# Designing a nanobody against a plant glycosyltransferase

The target is a glycosyltransferase 61 catalytic domain-containing protein from flowering plants (Mesangiospermae), possibly a single domain of it.

Target sequence: MAPTNLGEIANQKPRLALLLRNGSRSLENEGEVVAMAEEMGFAVEVMRPEKTTELAAIYMVLNRSEVMLGVHGAAMTHFLFMRPGSVFVQIIPIGTEWASETYYGAPARRMGLRYISYKVKAEESSLWKEYGKEHPVVREPGTINARGWEETKRVYLDRQNVRLDLGRFRRTMDRVRRYLESRRPEKVEEEERN

Starting nanobody: EVQLVESGGGLVQPGGSLRLSCTTSTSLARLYAVGWYRQAPGKQRELVASIANDGVPYYADSMKGRFTISRDNARNTVFLEMNNLTTEDTAVYYCNAERVDRRLNGFNYWGQGTQVTVSS

Predicted starting complex, target first:
Amino acid sequence: MAPTNLGEIANQKPRLALLLRNGSRSLENEGEVVAMAEEMGFAVEVMRPEKTTELAAIYMVLNRSEVMLGVHGAAMTHFLFMRPGSVFVQIIPIGTEWASETYYGAPARRMGLRYISYKVKAEESSLWKEYGKEHPVVREPGTINARGWEETKRVYLDRQNVRLDLGRFRRTMDRVRRYLESRRPEKVEEEERN
Amino acid sequence: EVQLVESGGGLVQPGGSLRLSCTTSTSLARLYAVGWYRQAPGKQRELVASIANDGVPYYADSMKGRFTISRDNARNTVFLEMNNLTTEDTAVYYCNAERVDRRLNGFNYWGQGTQVTVSS
């Protein structure tokens, strides 16, 4: 019974790359999210890419990571650097579902990633405080989207931020953790023997 | 690079109806939204109705109840049903398609327009 490989022995924690944004659609409780992910057993690496960030640096972090996590935005295109079988979790603010799925979710699945969408609820969005729970911006974002891209951008892309409900988000991350646990070489090797 | 072909315009008496069609050169699923604008002589172009790729419509307030927008994904066509027309509805009607790229930039494409004339 040989060990699976030396790299796995040295790196027992799955690596999670958290891609943070500069400006709109920020993750307001990013520190709590990092703390929770670390408590759950992830080795968290935080990135805040800028226009000047070298692509190679982003590649090196993502290609070695088992999980990519971020809020919807153009930086989600970096899912292309993940290895097949890795997990991509996209936090999807209210009113941004079409672009999230079309440009990042569906392509990630086709590339062989485990794609998980986390659809933000009203209470997790800054829009709830701004417009109220019953306003169409919050309750029926499709009606705002139908006004055109400029209105969608103004309301949902440029001015919205998110604060995750940790209890709710933990359930998503539990699924991620269990998926990764089921793929560990030691566990797979044991199951194959039985 | 999205081409739009409008049809269905013409001359109609007050109280009448018309159905406008806009056929797109690309799949409606690849478009963010398709809509209808109109421009009467001496006025600015105004939105009439739009329909997002999830099928949710939007109507300008003055058009509600009289106009219906719909889509047929299989034929890449968006329709505007116009009922109870008045002379105030006389205008050139333009189809507009919006595409959003992977960088989340929006692009607008326009048809050549189709004339609607409401006259006795």

The site is mostly helical, including target Trp98, Tyr103, Tyr104 and much of the stretch from Gly142 to Thr152, with His72, Gly73 and Gly148 in loops. Numbering runs sequentially along each chain, without an antibody scheme. All structures are computed models, and all binding outcomes are predictions drawn from them. Each variant is compared with its parent, the best design so far.

## 1. Arg30→Tyr + Asp101→Tyr

Problem: Binder Arg30 (CDR1) grazes target Trp98, and Asp101 (CDR3) grazes target Tyr103. Are tyrosines at both predicted to strengthen binding?

Solution: No, predicted binding weakens. Both rings only brush the target, so they probably add bulk without useful packing. Neither edit can be blamed individually.

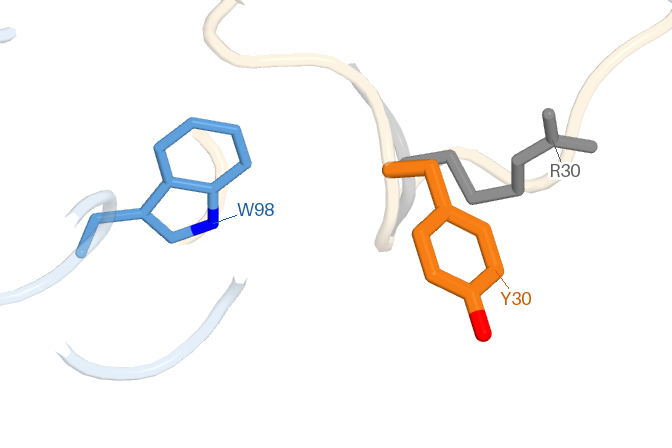
Arg30→Tyr near target Trp98, with the old side chain gray, the new one orange and the target blue. The close-ups each come from a single predicted structure, whose polar contacts are dashed; the text counts only contacts that most of the models share.

## 2. Leu104→Ile

Problem: Binder Leu104 (CDR3) packs against target His72, Gly73 and Trp149, and its backbone hydrogen-bonds to Trp149. Evaluate the effect of isoleucine on predicted affinity.

Solution: Predicted affinity falls sharply. Only the Trp149 packing survives. Isoleucine branches closer to the backbone, which likely spoils the fit despite its identical size.

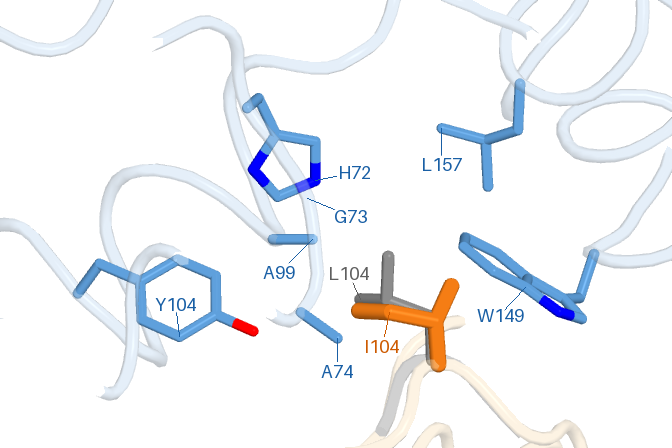
Leu104→Ile among target His72, Gly73 and Trp149.

## 3. Tyr32→Glu

Problem: Binder Tyr32 (CDR1) nestles among target Trp98, Asn145, Gly148, Trp149 and Thr152, hydrogen-bonding to Asn145 and Thr152. Should glutamate bind better or worse?

Solution: Far worse, by prediction, and the model finds no reliable binding arrangement. Burying a charge beside two tryptophans is probably costly.

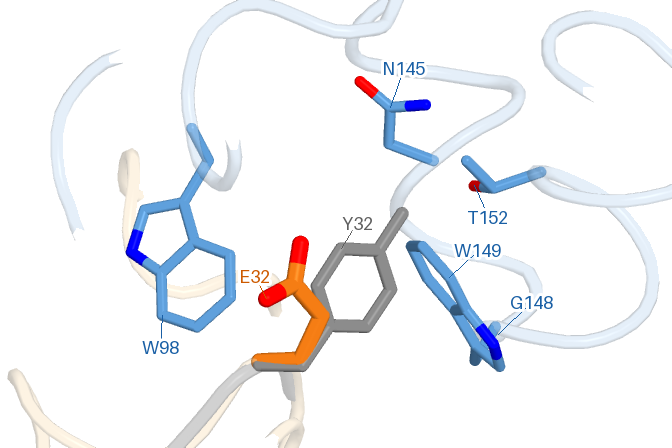
Tyr32→Glu, laid onto the parent's pose, with target Trp98, Asn145 and Trp149.

## 4. Arg102→Tyr

Problem: Binder Arg102 (CDR3) rests against target Tyr103 and makes a backbone hydrogen bond to target Tyr104. Is the tyrosine variant a stronger predicted binder?

Solution: Yes, it is predicted to be stronger and becomes the parent. Both contacts persist, and binder Val100 now also packs against target Tyr103. A neutral ring may suit this aromatic patch better than a flexible, charged chain.

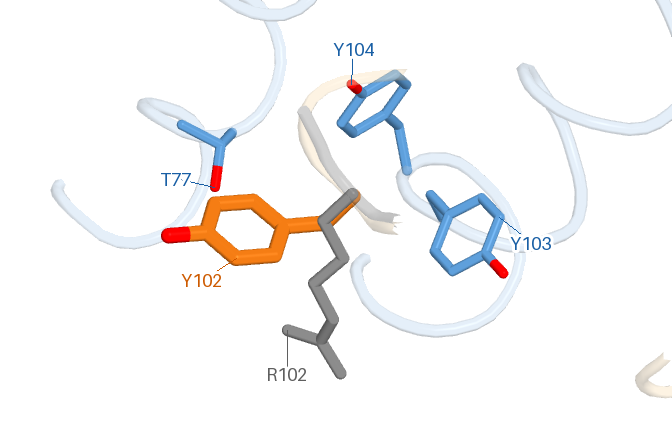
Arg102→Tyr beside target Thr77, Tyr103 and Tyr104.

## 5. Val56→His + Val100→Ala

Problem: Binder Val56 (CDR2) touches target Gly142 and Thr143. Val100 (CDR3) contacts target Trp98, Tyr103 and Trp149, with a backbone hydrogen bond to Tyr103. How does this pair affect predicted affinity?

Solution: Predicted affinity decreases. His56 keeps valine's contacts, but Ala100 loses target Trp98, and binder Tyr102 stops packing against target Tyr103. Alanine may underfill the space, though histidine could also contribute.

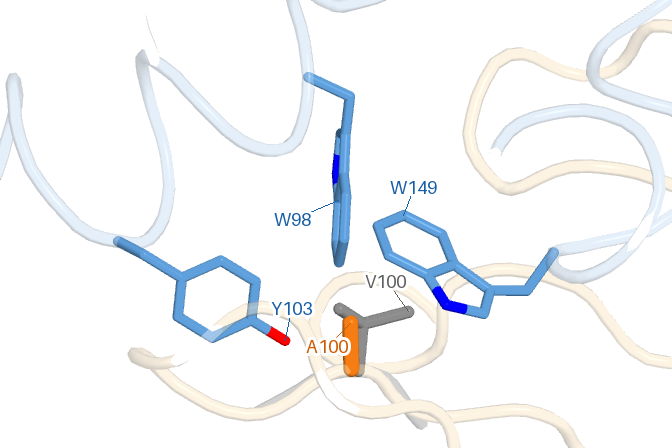
Val100→Ala among target Trp98, Tyr103 and Trp149.

## 6. Val56→Ser

Problem: Binder Val56 lies against target Gly142 and Thr143. Would serine be expected to bind better or worse?

Solution: Neither; predicted binding is similar, and the parent stays. Ser56 touches only Gly142, and binder Tyr32 loses its hydrogen bond to the target Asn145 backbone. Valine's extra packing apparently matters little.

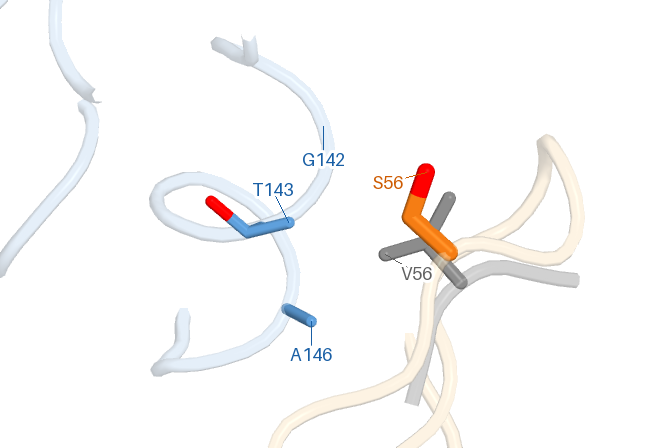
Val56→Ser near target Gly142, Thr143 and Ala146.

## 7. Tyr58→Lys + Tyr102→Asn

Problem: Binder Tyr58 (CDR2) covers target Ala146 and Arg147. Tyr102 packs against target Tyr103, its backbone bonded to target Tyr104. Is this variant predicted to bind more strongly?

Solution: No, it is predicted to be far weaker, with no dependable docked structure. Two rings disappear, and lysine may be repelled by target Arg147, but the effects cannot be separated.

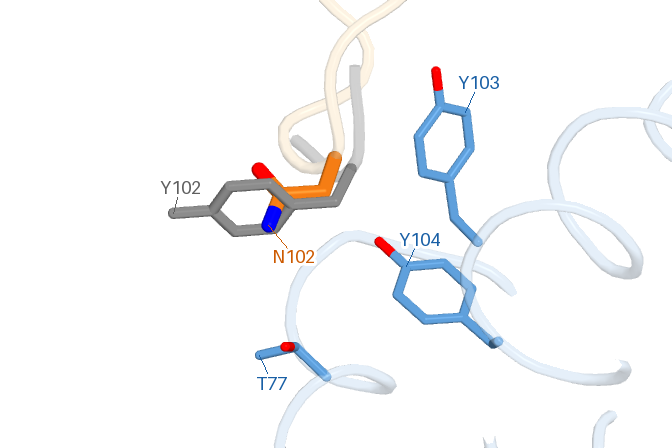
Tyr102→Asn with target Thr77, Tyr103 and Tyr104.

## 8. Tyr32→Ile

Problem: Binder Tyr32 spans target Trp98, Asn145, Gly148, Trp149 and Thr152, hydrogen-bonding to Thr152 and the Asn145 backbone. Evaluate isoleucine here.

Solution: Modelled affinity decreases. Ile32 reaches only the two tryptophans, although binder Ala29 gains a backbone hydrogen bond to target Trp98 and binder Ala52 meets target Asn145. Isoleucine's branched shape may sit awkwardly here.

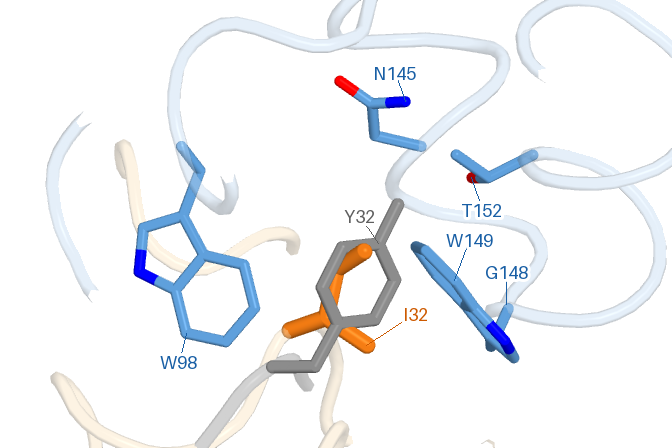
Tyr32→Ile among target Trp98, Asn145, Trp149 and Thr152.

## 9. Leu104→Phe

Problem: Binder Leu104 fits against target His72, Gly73 and Trp149. Is phenylalanine expected to bind better or worse?

Solution: Worse; predicted binding drops. Phe104 retains His72, Trp149 and the backbone hydrogen bond, but loses Gly73. Together with the isoleucine result, this suggests that leucine's shape matters beyond its hydrophobicity.

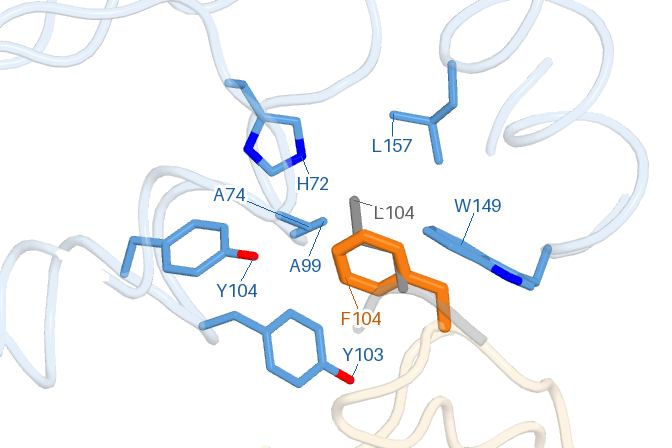
Leu104→Phe among target His72, Tyr104 and Trp149.

## 10. Asp101→Glu

Problem: Binder Asp101 makes only glancing contact with target Tyr103. Does a longer acid make a stronger predicted binder?

Solution: No, a weaker one is predicted. Glu101 gains a backbone hydrogen bond to Tyr103, but binder Tyr32 and Tyr102 lose hydrogen bonds to the target Asn145 backbone and target Tyr104, respectively. Binder Tyr58 also leaves target Ala146. Aspartate may help hold CDR3 in shape.

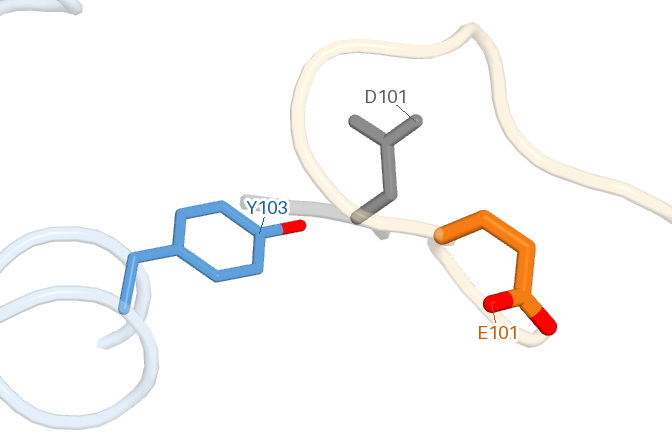
Asp101→Glu beside target Tyr103.

## 11. Val100→Thr

Problem: Binder Val100 sits among target Trp98, Tyr103 and Trp149. What does the similarly shaped threonine do to predicted affinity?

Solution: Predicted affinity barely changes, so valine stays. Thr100 loses Trp98 but adds a hydrogen bond to Tyr103, as does the backbone of binder Asp101. These polar gains plausibly offset the lost packing.

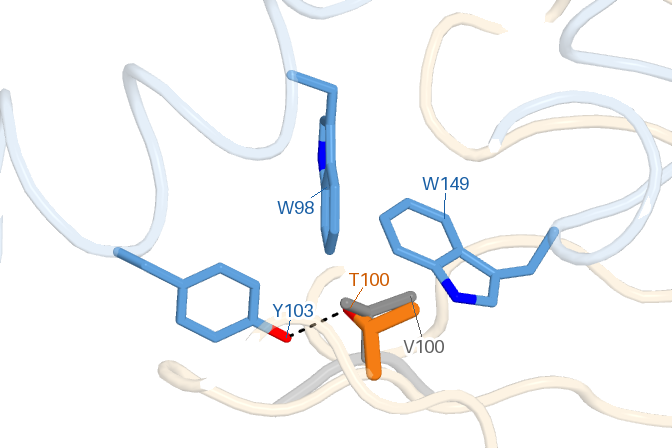
Val100→Thr among target Trp98, Tyr103 and Trp149.

## 12. Tyr58→Gln

Problem: Binder Tyr58 lays its ring over target Ala146 and Arg147. Should glutamine bind better or worse?

Solution: Worse, the model predicts, even though Gln58 touches both residues and adds a hydrogen bond to the Ala146 backbone. A flat ring probably complements the arginine better than a flexible amide does.

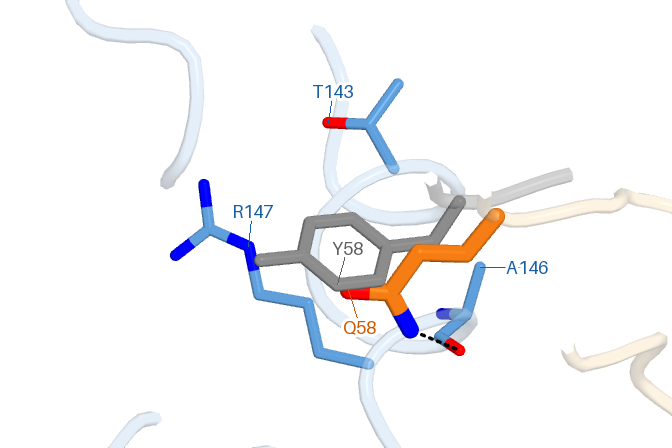
Tyr58→Gln near target Thr143, Ala146 and Arg147.

## 13. Ser50→Gly + Tyr58→Trp

Problem: Binder Ser50 (CDR2) hydrogen-bonds to the target Ala146 backbone, while Tyr58 covers Ala146 and Arg147. Is this pair predicted to strengthen binding?

Solution: No, predicted binding is about equal, and neither edit is kept. Gly50 loses serine's bond, and binder Tyr32 loses its bond to the target Asn145 backbone. Meanwhile, Trp58 extends to target Thr143, and binder Leu47 and Ala52 reach target Arg147 and Asn145, respectively. Gains and losses may cancel.

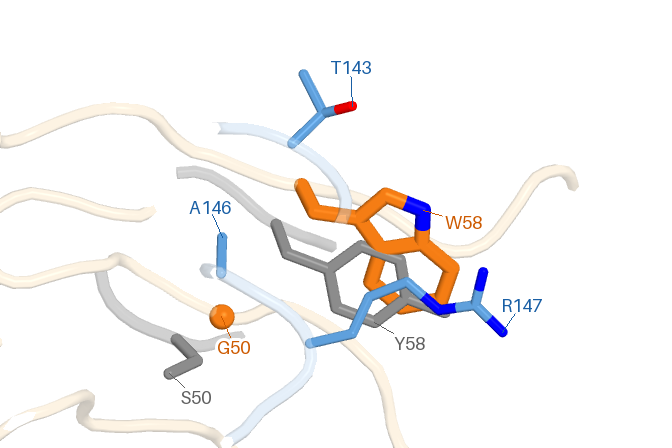
Ser50→Gly + Tyr58→Trp near target Thr143, Ala146 and Arg147.

## 14. Tyr32→Pro

Problem: Binder Tyr32 bridges target Trp98 and Trp149 while also contacting Asn145, Gly148 and Thr152. Evaluate the effect of proline on predicted affinity.

Solution: No effect on predicted affinity is discernible, and tyrosine stays. Pro32 touches only the tryptophans. Binder Ala29 hydrogen-bonds to target Trp98, and binder Glu98 trades packing on target Gly148 for a bond to the target Glu150 backbone. Isoleucine made the same direct contacts yet fared worse, so those cannot explain the difference; proline's rigidity might.

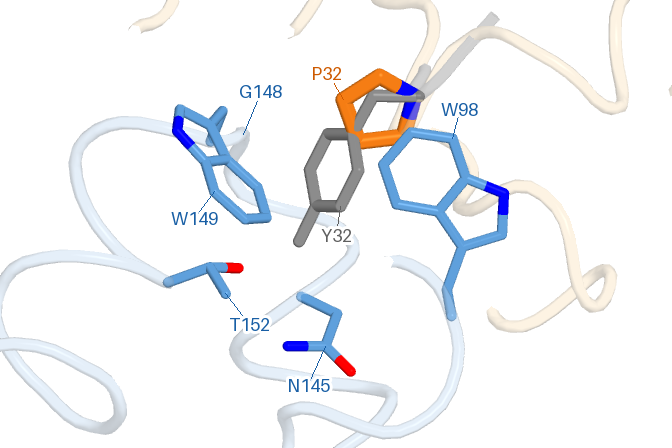
Tyr32→Pro among target Trp98, Asn145, Trp149 and Thr152.

## 15. Glu98→Gln

Problem: Binder Glu98 (CDR3) contacts target Gly148 and Trp149 and hydrogen-bonds to the Trp149 backbone. Is glutamine expected to bind better or worse?

Solution: Better; predicted binding improves, making this the parent. Gln98 keeps Gly148 and the hydrogen bond but no longer packs against Trp149, and binder Val100 stops packing against target Tyr103. The contacts do not explain the gain. A neutral amide may be easier to bury, especially near target Glu150.

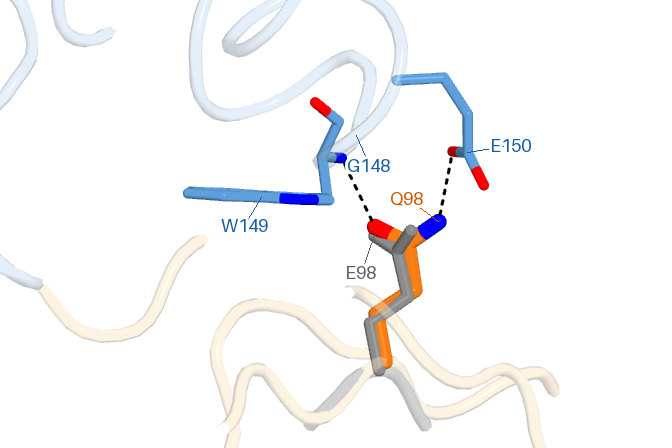
Glu98→Gln beside target Gly148, Trp149 and Glu150.

## 16. Tyr32→Phe + Val56→Ser

Problem: Binder Tyr32 packs between the target's tryptophans and hydrogen-bonds to target Asn145 and Thr152. Val56 touches target Gly142 and Thr143. Is this variant a stronger predicted binder?

Solution: Yes, it is predicted to be stronger, and both edits are kept. Phe32 preserves tyrosine's packing without its hydrogen bonds, and Ser56 touches only Gly142. Binder Ala29 gains a backbone hydrogen bond to target Trp98, while binder Ala52 and Leu104 reach target Asn145 and Leu157, respectively. Losing the hydroxyl may let the ring settle better. Serine alone changed little in an earlier parent, but phenylalanine is never tested alone, so the credit belongs to the pair.

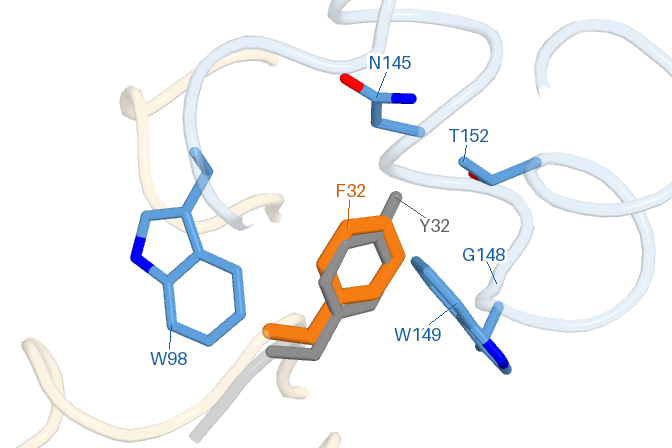
Tyr32→Phe among target Trp98, Asn145, Gly148, Trp149 and Thr152.

## The best design

The best design carries Tyr32→Phe + Val56→Ser + Glu98→Gln + Arg102→Tyr. It is predicted to bind far better than the starting nanobody, with a confidently modelled interface.

Final sequence: EVQLVESGGGLVQPGGSLRLSCTTSTSLARLFAVGWYRQAPGKQRELVASIANDGSPYYADSMKGRFTISRDNARNTVFLEMNNLTTEDTAVYYCNAQRVDYRLNGFNYWGQGTQVTVSS

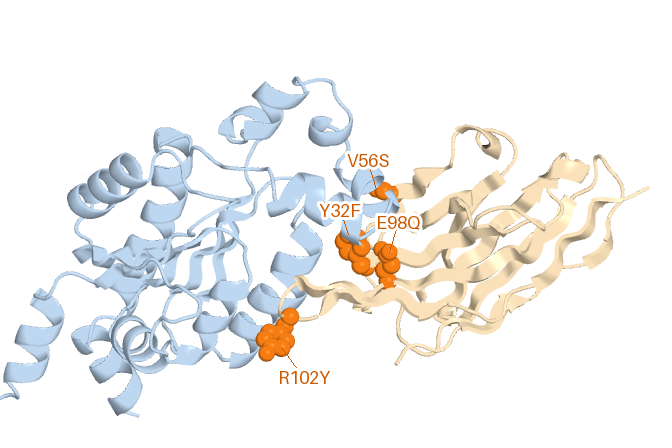
The final complex, with the target pale blue, the binder pale orange and the side chains that differ from the start as orange spheres.

## What this target wants

The predictions favor shape-matched, uncharged side chains around target Trp98, Tyr103 and Trp149. Binder position 32 does best with phenylalanine, tested alongside Ser56; proline is tolerated, but isoleucine and especially glutamate are disfavored. Position 104 prefers leucine to isoleucine or phenylalanine. Position 100 accepts valine or threonine, and it joins positions 102 and 104 in anchoring CDR3 through backbone hydrogen bonds.

The models also favor tyrosine over arginine at binder position 102, glutamine over glutamate at 98, and an aromatic ring at 58 against target Arg147. Position 56 accepts valine or serine, while Asp101 is best left alone despite its slight contact. Avoid trading a well-seated ring for a flexible polar chain, even one that adds a hydrogen bond.